# Side-chain replacements in a minibinder for a KR domain-containing protein

The target, a KR domain-containing protein from Actinomycetes: MPVIAIVGAGPGMGLSIARRFGAEGFQVVLISRTKEKVEALAAQLVADGVEAAAFAADVMRPDTVHSALAAAVDRFGPIDVLEYSPADRGLAGVSAAEATAEDLQTQIDHYLYGAVAAVSQALPGMLERGSGTLLFSTGGSSVQPRGGSFATIGIAAASLRNYAMTLNVELAERGIHAAHVAISVFIGSGPGTEADTIAEHYWTAHTKRDKPEIVHVLPGDTP

The starting binder, 65 residues long: SEERRERIEELMEEIARLANKPPPVFVDFFEIMKMLEDDDDDDDSDEALERMLKEMLEELERRRR

Modelled complex:
């Protein structure tokens, strides 16, 4: 059975992605910082008939990401799909003109270095098999810069976006599809914003493997 | 503080009401929602979140006028 690992899994997009892949017969691994919360999410999937497991990891501590993904492999076998969308632990942004290197460091650790840790664990096996999917989620400021308190978040998320799109270029001939998904809607606020609708992008990215980036906006908006 | 958490909840409700119509693209709703999913064990993080939510609400209100 194929395996999806969701790093930064929460009750919103993470659970919807998990259900979407679970409906296709995937075993689901949920990873987040708070063990009790992610175990509760896994229990919901199990109650729905999906094979699921939960592991704790802090994306700010790369060794924990490595250990959680290794445990996932021990439990279910090789990872076919890795999705990275870390929960923010209250790391507020600062305007670009006022930001210090220290302000940025935490955001970079969160968005970029955690992703590198997850990829470094999952990618060797994907390369050996000649197949895999790597999916990275951000909000809209990674694509279109914003000022104010979101600036350092957008800078770090843009680094993740570029990393994802660079992996797409480098890995396509190795049978591995990498893609970035930008979500620029308030999930659940109205038509076209449902988490399940947005989760379809992740399934489409995995199956069609044709674009390095998907930008989800409200109907009628232009990316 | 409980007062700050109540203000955060009120801001999120108003943002949700305004976000269901076409705003300019590339608004950072996703990051805010991820912040709300995480555990928060200090008041400085809540203060920063409240500031960011106020900025977002002001921007949404401005664009709708």
């Amino acid at each position: 059975m194929p395996v999806i690992a969701i790093v930064g899994a929460g009750p919103g997009m993470g659970l919807s992605i998990a259900r979407r892949f679970g409906a296709e017969g995937f075993q689901v691994v949920l990873i987040s910082r708070t063990k009790e919360k992610v175990e509760a999410l896994a229990a919901q999937l199990v109650a729905d008939g999906v094979e699921a497991a939960a592991f704790a990891a802090d994306v700010m501590r790369p060794d924990t990401v490595h250990s959680a993904l290794a445990a996932a492999v021990d439990r279910f076998g090789p990872i076919d799909v890795l999705e990275y969308s870390p929960a923010d632990r209250g790391l507020a942004g600062v305007s670009a003109a006022e930001a210090t290197a220290e302000d940025l460091q935490t955001q970079i650790d969160h968005y970029l270095y955690g992703a590198v840790a997850a990829v470094s664990q999952a990618l060797p096996g994907m390369l050996e098999r000649g197949s895999g999917t790597l999916l990275f989620s951000t909000g809209g400021s990674s694509v279109q810069p914003r000022g104010g308190s979101f600036a350092t978040i957008g800078i770090a998320a843009a680094s993740l976006r570029n990393y994802a799109m660079t992996l797409n270029v480098e890995l396509a001939e190795r049978g591995i599809h990498a893609a970035h998904v930008a979500i620029s809607v308030f999930i659940g606020s109205g038509p076209g914003t449902e988490a399940d609708t947005i989760a379809e992008h992740y399934w489409t990215a995995h199956t069609k493997r044709d674009k390095p980036e998907i930008v989800h906006v409200l109907p009628g908006d232009t990316p | 503080s409980e007062e700050r958490r109540e203000r955060i909840e009120e801001l999120m409700e108003e943002i949700a009401r305004l976000a269901n119509k076409p705003p300019p693209v590339f608004v950072d709703f996703f990051e805010i929602m991820k912040m709300l999913e995480d555990d928060d064990d200090d008041d400085d993080s809540d203060e920063a979140l409240e500031r960011m939510l106020k900025e977002m609400l002001e921007e949404l209100e401005r664009r709708r006028r």

The binder's second helix lies along a site made largely of target loops, bordered by Gly10–Gly12, Ser85–Arg89 and Ser137–Ser141. Its first helix rests on target Phe186, and its third reaches target Ser149 and Phe150. All structures and outcomes here are a model's predictions, and none comes from an experiment.

Each candidate is built from and compared with the reference, the best design so far, which is initially the starting binder.

## Leucine in place of Phe26

What does leucine do in the loop before the binder's second helix? It is predicted to be neutral, and the reference stays. Phe26 touches target Gly140, Val143, Gln144, Val215 and Pro223 and hydrogen-bonds through its backbone to Ser184. The smaller leucine keeps only Gln144 and Pro223, suggesting that the ring's extra contacts add little.

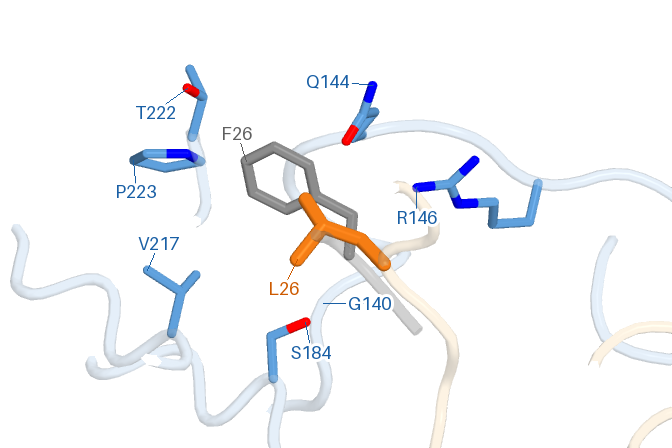
Leucine (orange) replaces binder Phe26 (gray) near target Gln144, Ser184 and Pro223 (blue). Each close-up shows one of several predicted models, with close polar atoms joined by dashes; only those that persist from model to model count as bonds in the text.

## Tyrosine in place of Phe29

How does an added hydroxyl fare early in the second helix? The modelled interface improves, and this candidate becomes the reference. Either ring lies against target Val185 and Phe186, so the local contacts do not explain the gain. Nearby adjustments may contribute: binder Asp28 now meets target Gly139 and binder Phe30 meets target Ile187, while binder Phe26 leaves target Gly140 and Gln144.

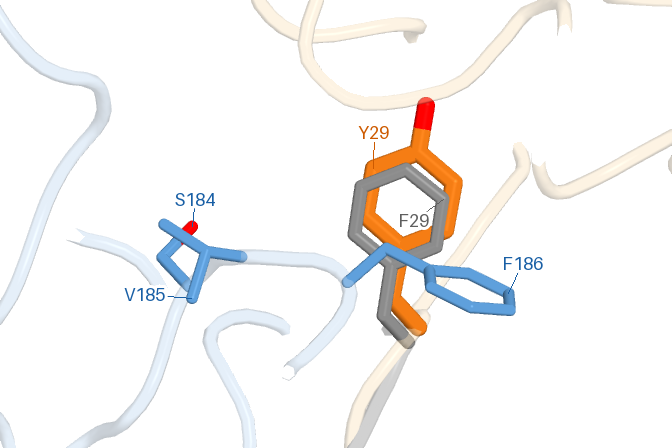
Tyrosine replaces binder Phe29 beside target Val185 and Phe186.

## Glutamine in place of Lys34, lysine in place of Arg51

What follows from this pair in the second and third helices? Predicted binding is weaker, so neither is kept. Binder Lys34 hydrogen-bonds to the backbone of target Gly8 and Ser85, whereas the shorter, uncharged glutamine keeps only the Ser85 bond. Binder Glu31 also loses its bond to target Tyr111. Position 51 has no steady contact with either side chain, which points toward position 34 without isolating it.

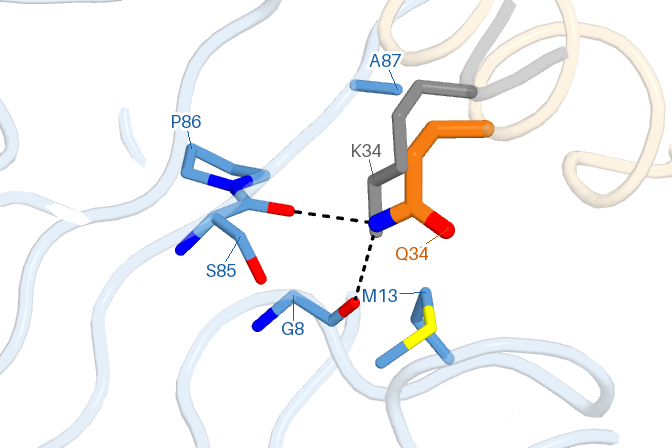
Glutamine replaces binder Lys34 near target Gly8, Ser85 and Ala87.

## Proline in place of Phe26

How does the loop respond to proline? The modelled interface deteriorates, and the reference stands. In this reference, Phe26 rests on target Gly147 and makes a backbone hydrogen bond with Arg146. Proline only grazes target Arg146 and Phe150. It lacks an amide hydrogen and restricts the backbone, which may be awkward for the loop as currently arranged.

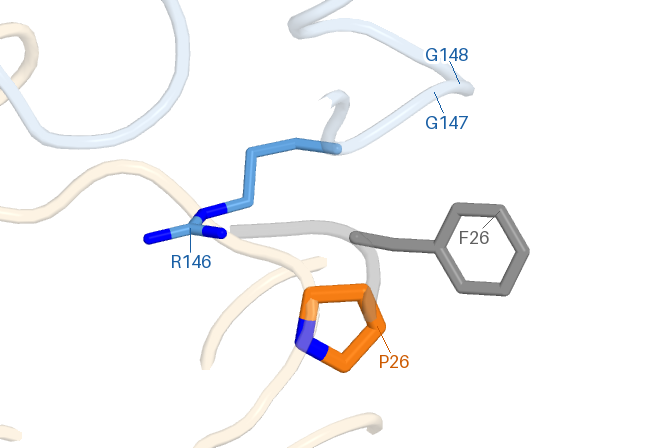
Proline replaces binder Phe26 beside target Arg146 and Gly147.

## Tyrosine in place of Ala19, proline in place of Phe26

What if proline comes with a tyrosine just past the first helix? This candidate is a far poorer predicted binder and is set aside. Binder Ala19 normally sits against target Phe186, but the model now cannot place the binder reliably. The loss exceeds that from proline alone, casting suspicion on the bulky tyrosine.

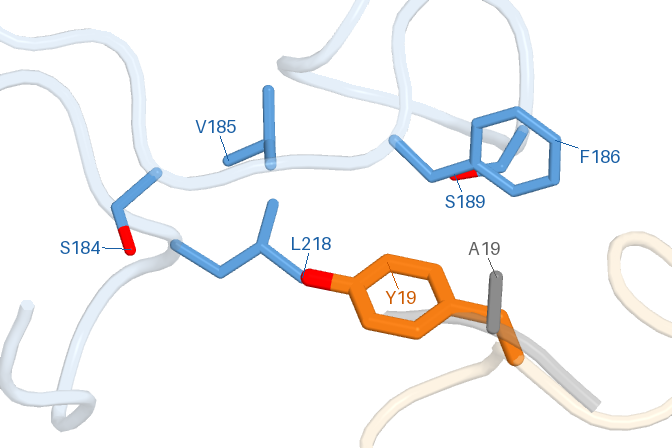
Tyrosine replaces binder Ala19 near target Phe186 and Ser189.

## Leucine in place of Phe26, tyrosine in place of Phe30

How do these replacements in the loop and second helix fare together? They are predicted to improve binding, and both enter the reference. Leu26 keeps the contact with target Gly147 but drops the Arg146 bond, while binder Val25 gains a backbone bond with target Gly147. Tyr30 lies against target Thr138, Gly139, Ile183 and Ile187, much as phenylalanine does. Its hydroxyl may suit this partly polar pocket, but no new bond from it appears, and neither replacement can be credited alone.

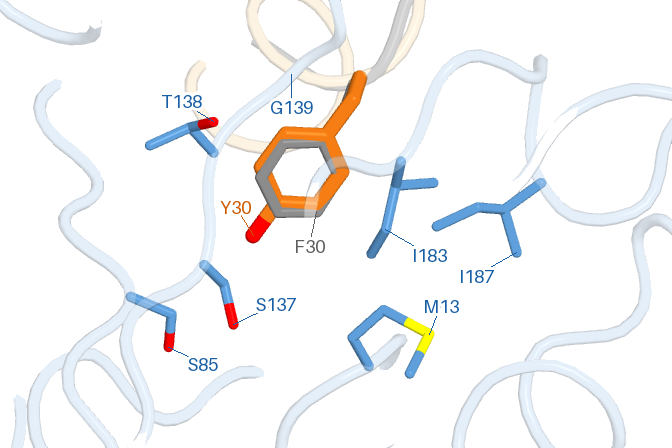
Tyrosine replaces binder Phe30 among target Thr138, Gly139, Ile183 and Ile187.

## Isoleucine in place of Asn20, tryptophan in place of Asp38

What happens when two polar loop residues turn hydrophobic? Predicted binding is much weaker, with no dependable placement, and the pair is dropped. Binder Asn20 only brushes target Leu218. Binder Asp38, however, forms a salt bridge with target Arg33 and hydrogen-bonds with Arg89. Losing that charge to a large ring is the likelier cause, though it is not tested separately.

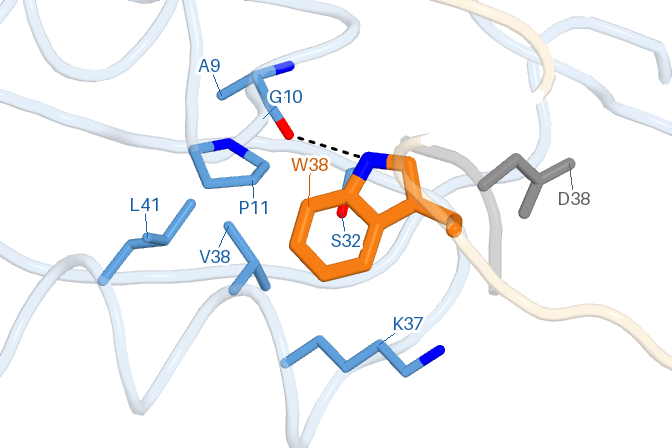
Tryptophan replaces binder Asp38, shown with target Gly10, Pro11, Ser32 and Lys37.

## Tyrosine in place of Ala19

What does this tyrosine do by itself? It is predicted to be strongly deleterious, and alanine stays. The snug contact between Ala19 and target Phe186 gives way to an uncertain binder position. There is probably room here for a methyl group but not for an aromatic ring.

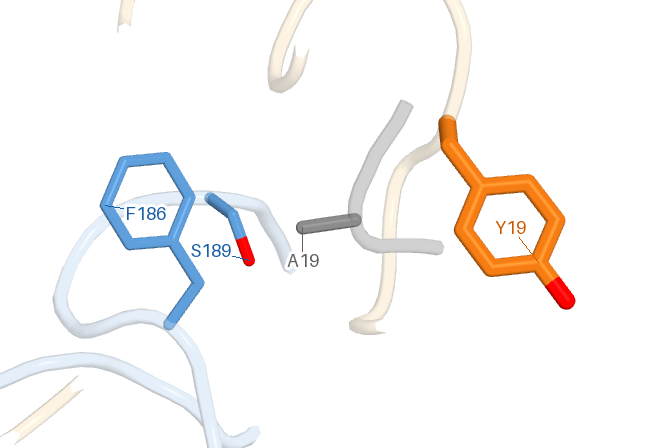
Tyrosine replaces binder Ala19 next to target Phe186 and Ser189.

## Glutamine in place of Asp44

Does removing a charge from the third helix matter? The candidate is a poorer predicted binder, leaving the reference unchanged. Neither side chain touches the target steadily. Binder Val27 loses a backbone bond to target Arg146, while binder Leu36 gains one to target Arg89, so the contacts offer no clear explanation.

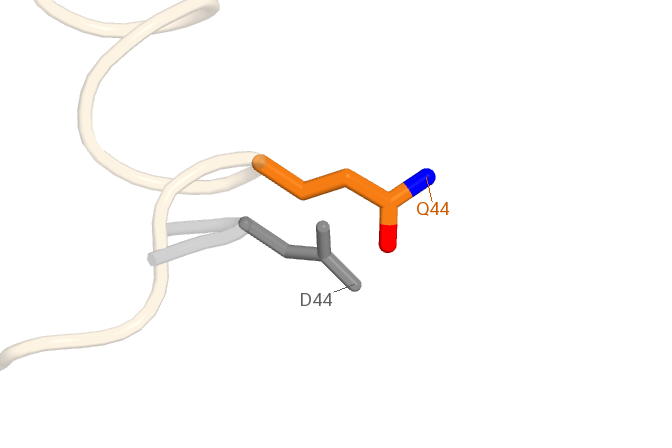
Glutamine replaces binder Asp44, with no target residue close enough to draw.

## Tyrosine in place of Val25, glutamate in place of Ser45

What comes of larger side chains in the loop and third helix? The modelled interface deteriorates sharply, and neither is retained. Binder Val25 shares a backbone hydrogen bond with target Gly147, whereas tyrosine merely skims Pro145–Gly147. Binder Glu45 keeps serine's contact with target Arg89 but brings negative charge near target Asp88. The lost bond, the repulsion or both could be responsible.

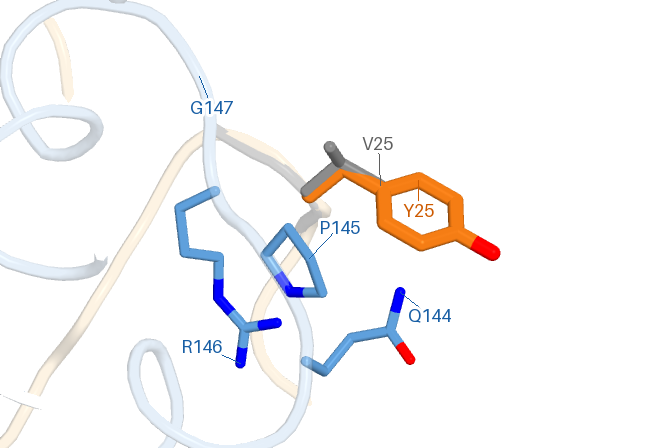
Tyrosine replaces binder Val25 alongside target Pro145, Arg146 and Gly147.

## Proline in place of Leu26

How does proline fare at position 26 now that Tyr30 is present? It is predicted to be beneficial, and this candidate becomes the reference. Leucine's contact with target Gly147 gives way to proline resting on Arg146. Farther off, binder Ala16 gains a backbone bond to target Ser189, and binder Asn20 meets target Phe186 and bonds to its backbone, although binder Pro22 and Pro23 lose contacts.

Proline may now hold the loop in a shape that seats the first helix better. Given its earlier setback against phenylalanine, its value seems to depend on the surrounding sequence and on what it replaces.

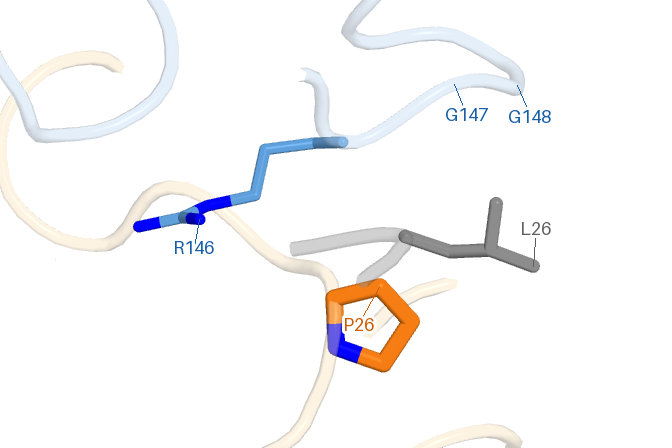
Proline replaces binder Leu26 beside target Arg146 and Gly147.

## Tyrosine in place of Ala19, glutamine in place of Lys34

How does the updated reference take this combination? Predicted binding is far weaker, and the candidate is discarded. Binder Ala19 touches target Phe186, and binder Lys34 bonds to the backbone of target Gly8 and Ser85. With both replaced, no reliable arrangement emerges, and their shares of the loss cannot be separated.

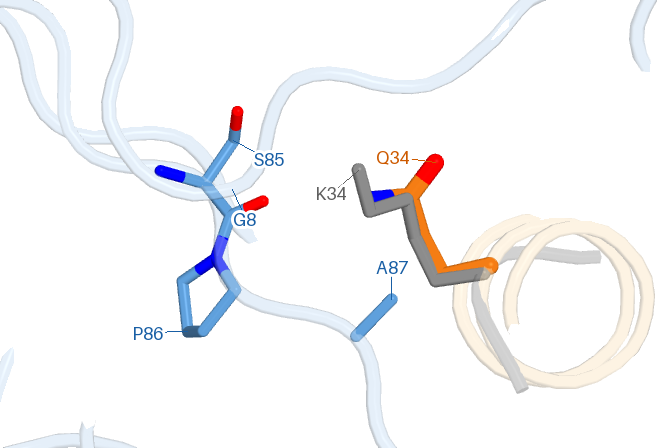
Glutamine replaces binder Lys34 near target Gly8, Ser85, Pro86 and Ala87.

## Tyrosine in place of Ala19, with Pro26 present

What if only position 19 changes? Tyrosine is again predicted to impair binding severely and is not adopted. The binder has no settled position, even with Lys34 intact. Crowding against target Phe186 would fit every candidate carrying this tyrosine.

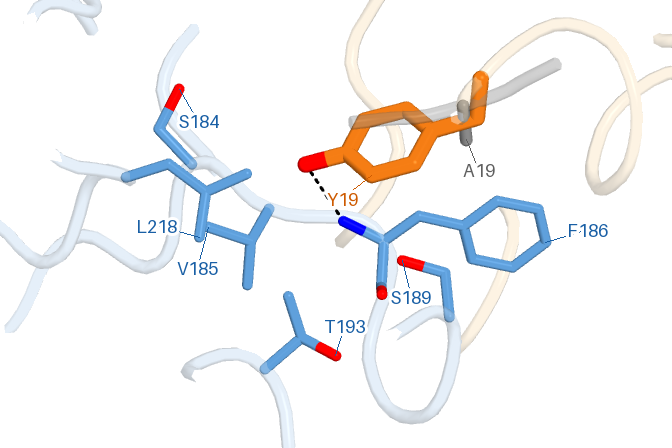
Tyrosine replaces binder Ala19 near target Val185, Phe186 and Ser189.

## Leucine in place of Tyr30

What does an aliphatic side chain do at this second-helix position? It gives a much poorer predicted binder, so Tyr30 remains. Tyrosine lies against target Ser137, Thr138, Gly139 and Ile183; with leucine, the model finds no convincing placement. Since phenylalanine also fits here, the pocket appears to need the reach and flat face of a ring.

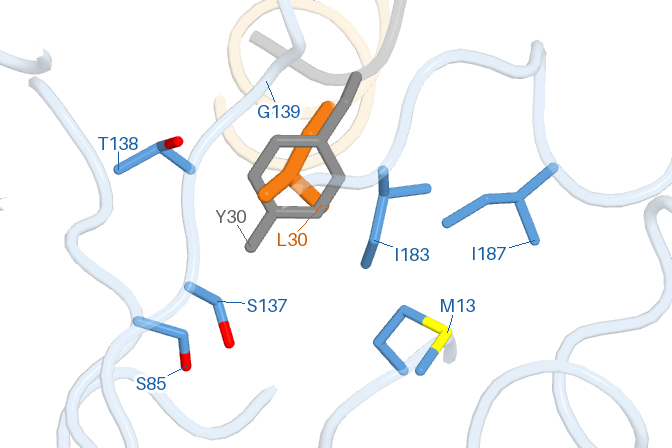
Leucine replaces binder Tyr30 near target Ser137, Thr138, Gly139 and Ile183.

## Methionine in place of Ile15

How does one hydrophobic residue stand in for another in the first helix? The modelled interface deteriorates markedly, and isoleucine is kept. Both touch target Phe186, so that contact does not explain the drop. Elsewhere, binder Glu31 leaves target Gly139, and binder Met35 moves from target Leu91 and Ala92 to Arg89. Flexible methionine may support the helices differently from branched isoleucine.

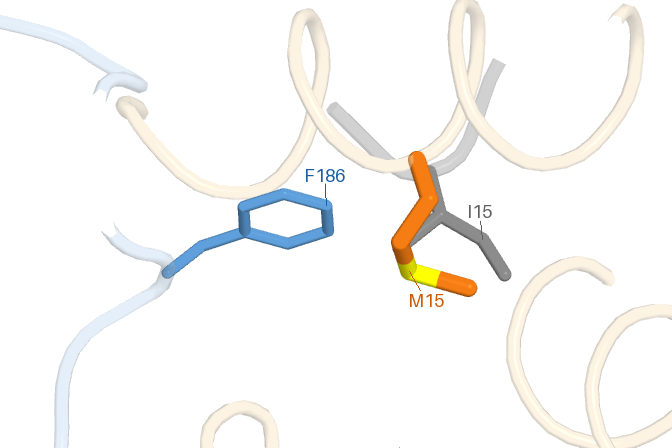
Methionine replaces binder Ile15 against target Phe186.

## Isoleucine in place of Glu37

What is the effect of a nonpolar residue at the end of the second helix? It is predicted to be highly deleterious, and the reference holds. Binder Glu37 lies on target Gly10 and Pro11 and hydrogen-bonds to the Gly12 backbone. Isoleucine cannot accept that bond, which may be why the binder's placement becomes uncertain.

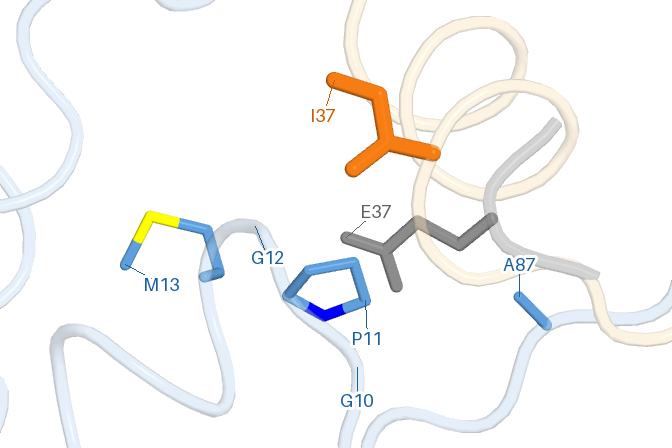
Isoleucine replaces binder Glu37 beside target Gly10, Pro11 and Gly12.

## Glutamine in place of Asp44, with Pro26 present

How does this third-helix replacement fare in the current reference? Predicted binding is essentially unchanged, and Asp44 stays. Again, neither residue makes steady contact with the target, so the earlier loss was probably indirect and specific to that reference.

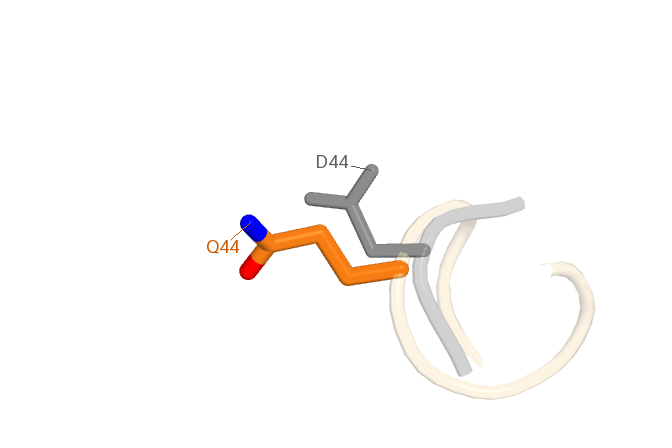
Glutamine replaces binder Asp44, too far from the target for any of its residues to be drawn.

## The final design and what the target wants

The best design overall carries Pro26, Tyr29 and Tyr30: SEERRERIEELMEEIARLANKPPPVPVDYYEIMKMLEDDDDDDDSDEALERMLKEMLEELERRRR

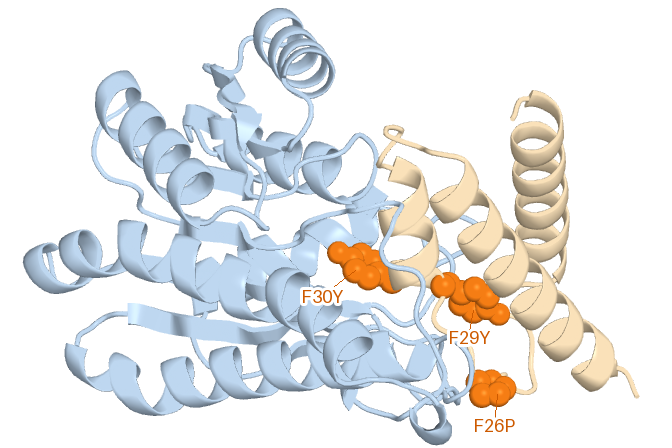
The final complex shows the target in pale blue, the binder in pale orange and the side chains that differ from the start as orange spheres.

This design is a far better predicted binder than the start, and its interface is modelled with confidence.

The predictions favor aromatic rings in the binder's second helix: Tyr29 against target Val185 and Phe186, and Tyr30 in the pocket between target Ser137–Gly139 and Ile183. They also favor close packing around target Phe186, with branched Ile15 and small Ala19. Proline suits binder position 26 alongside both tyrosines, though not in every setting.

Polar side chains carry much of the remaining modelled interface. Binder Asp28, Glu31, Lys34 and Glu37 hydrogen-bond to the target backbone, while binder Asp38 pairs with target Arg33. Binder Ile32, Met52 and Met56 cover target Phe150. Of these, only Glu37 is replaced by itself, so the case for the others is less direct.

The predictions argue against a bulky ring at binder position 19, leucine at 30, methionine at 15 and a nonpolar residue at 37. On evidence from paired replacements only, they also discourage shortening Lys34, removing the charge of Asp38, enlarging Val25 or adding negative charge near target Asp88.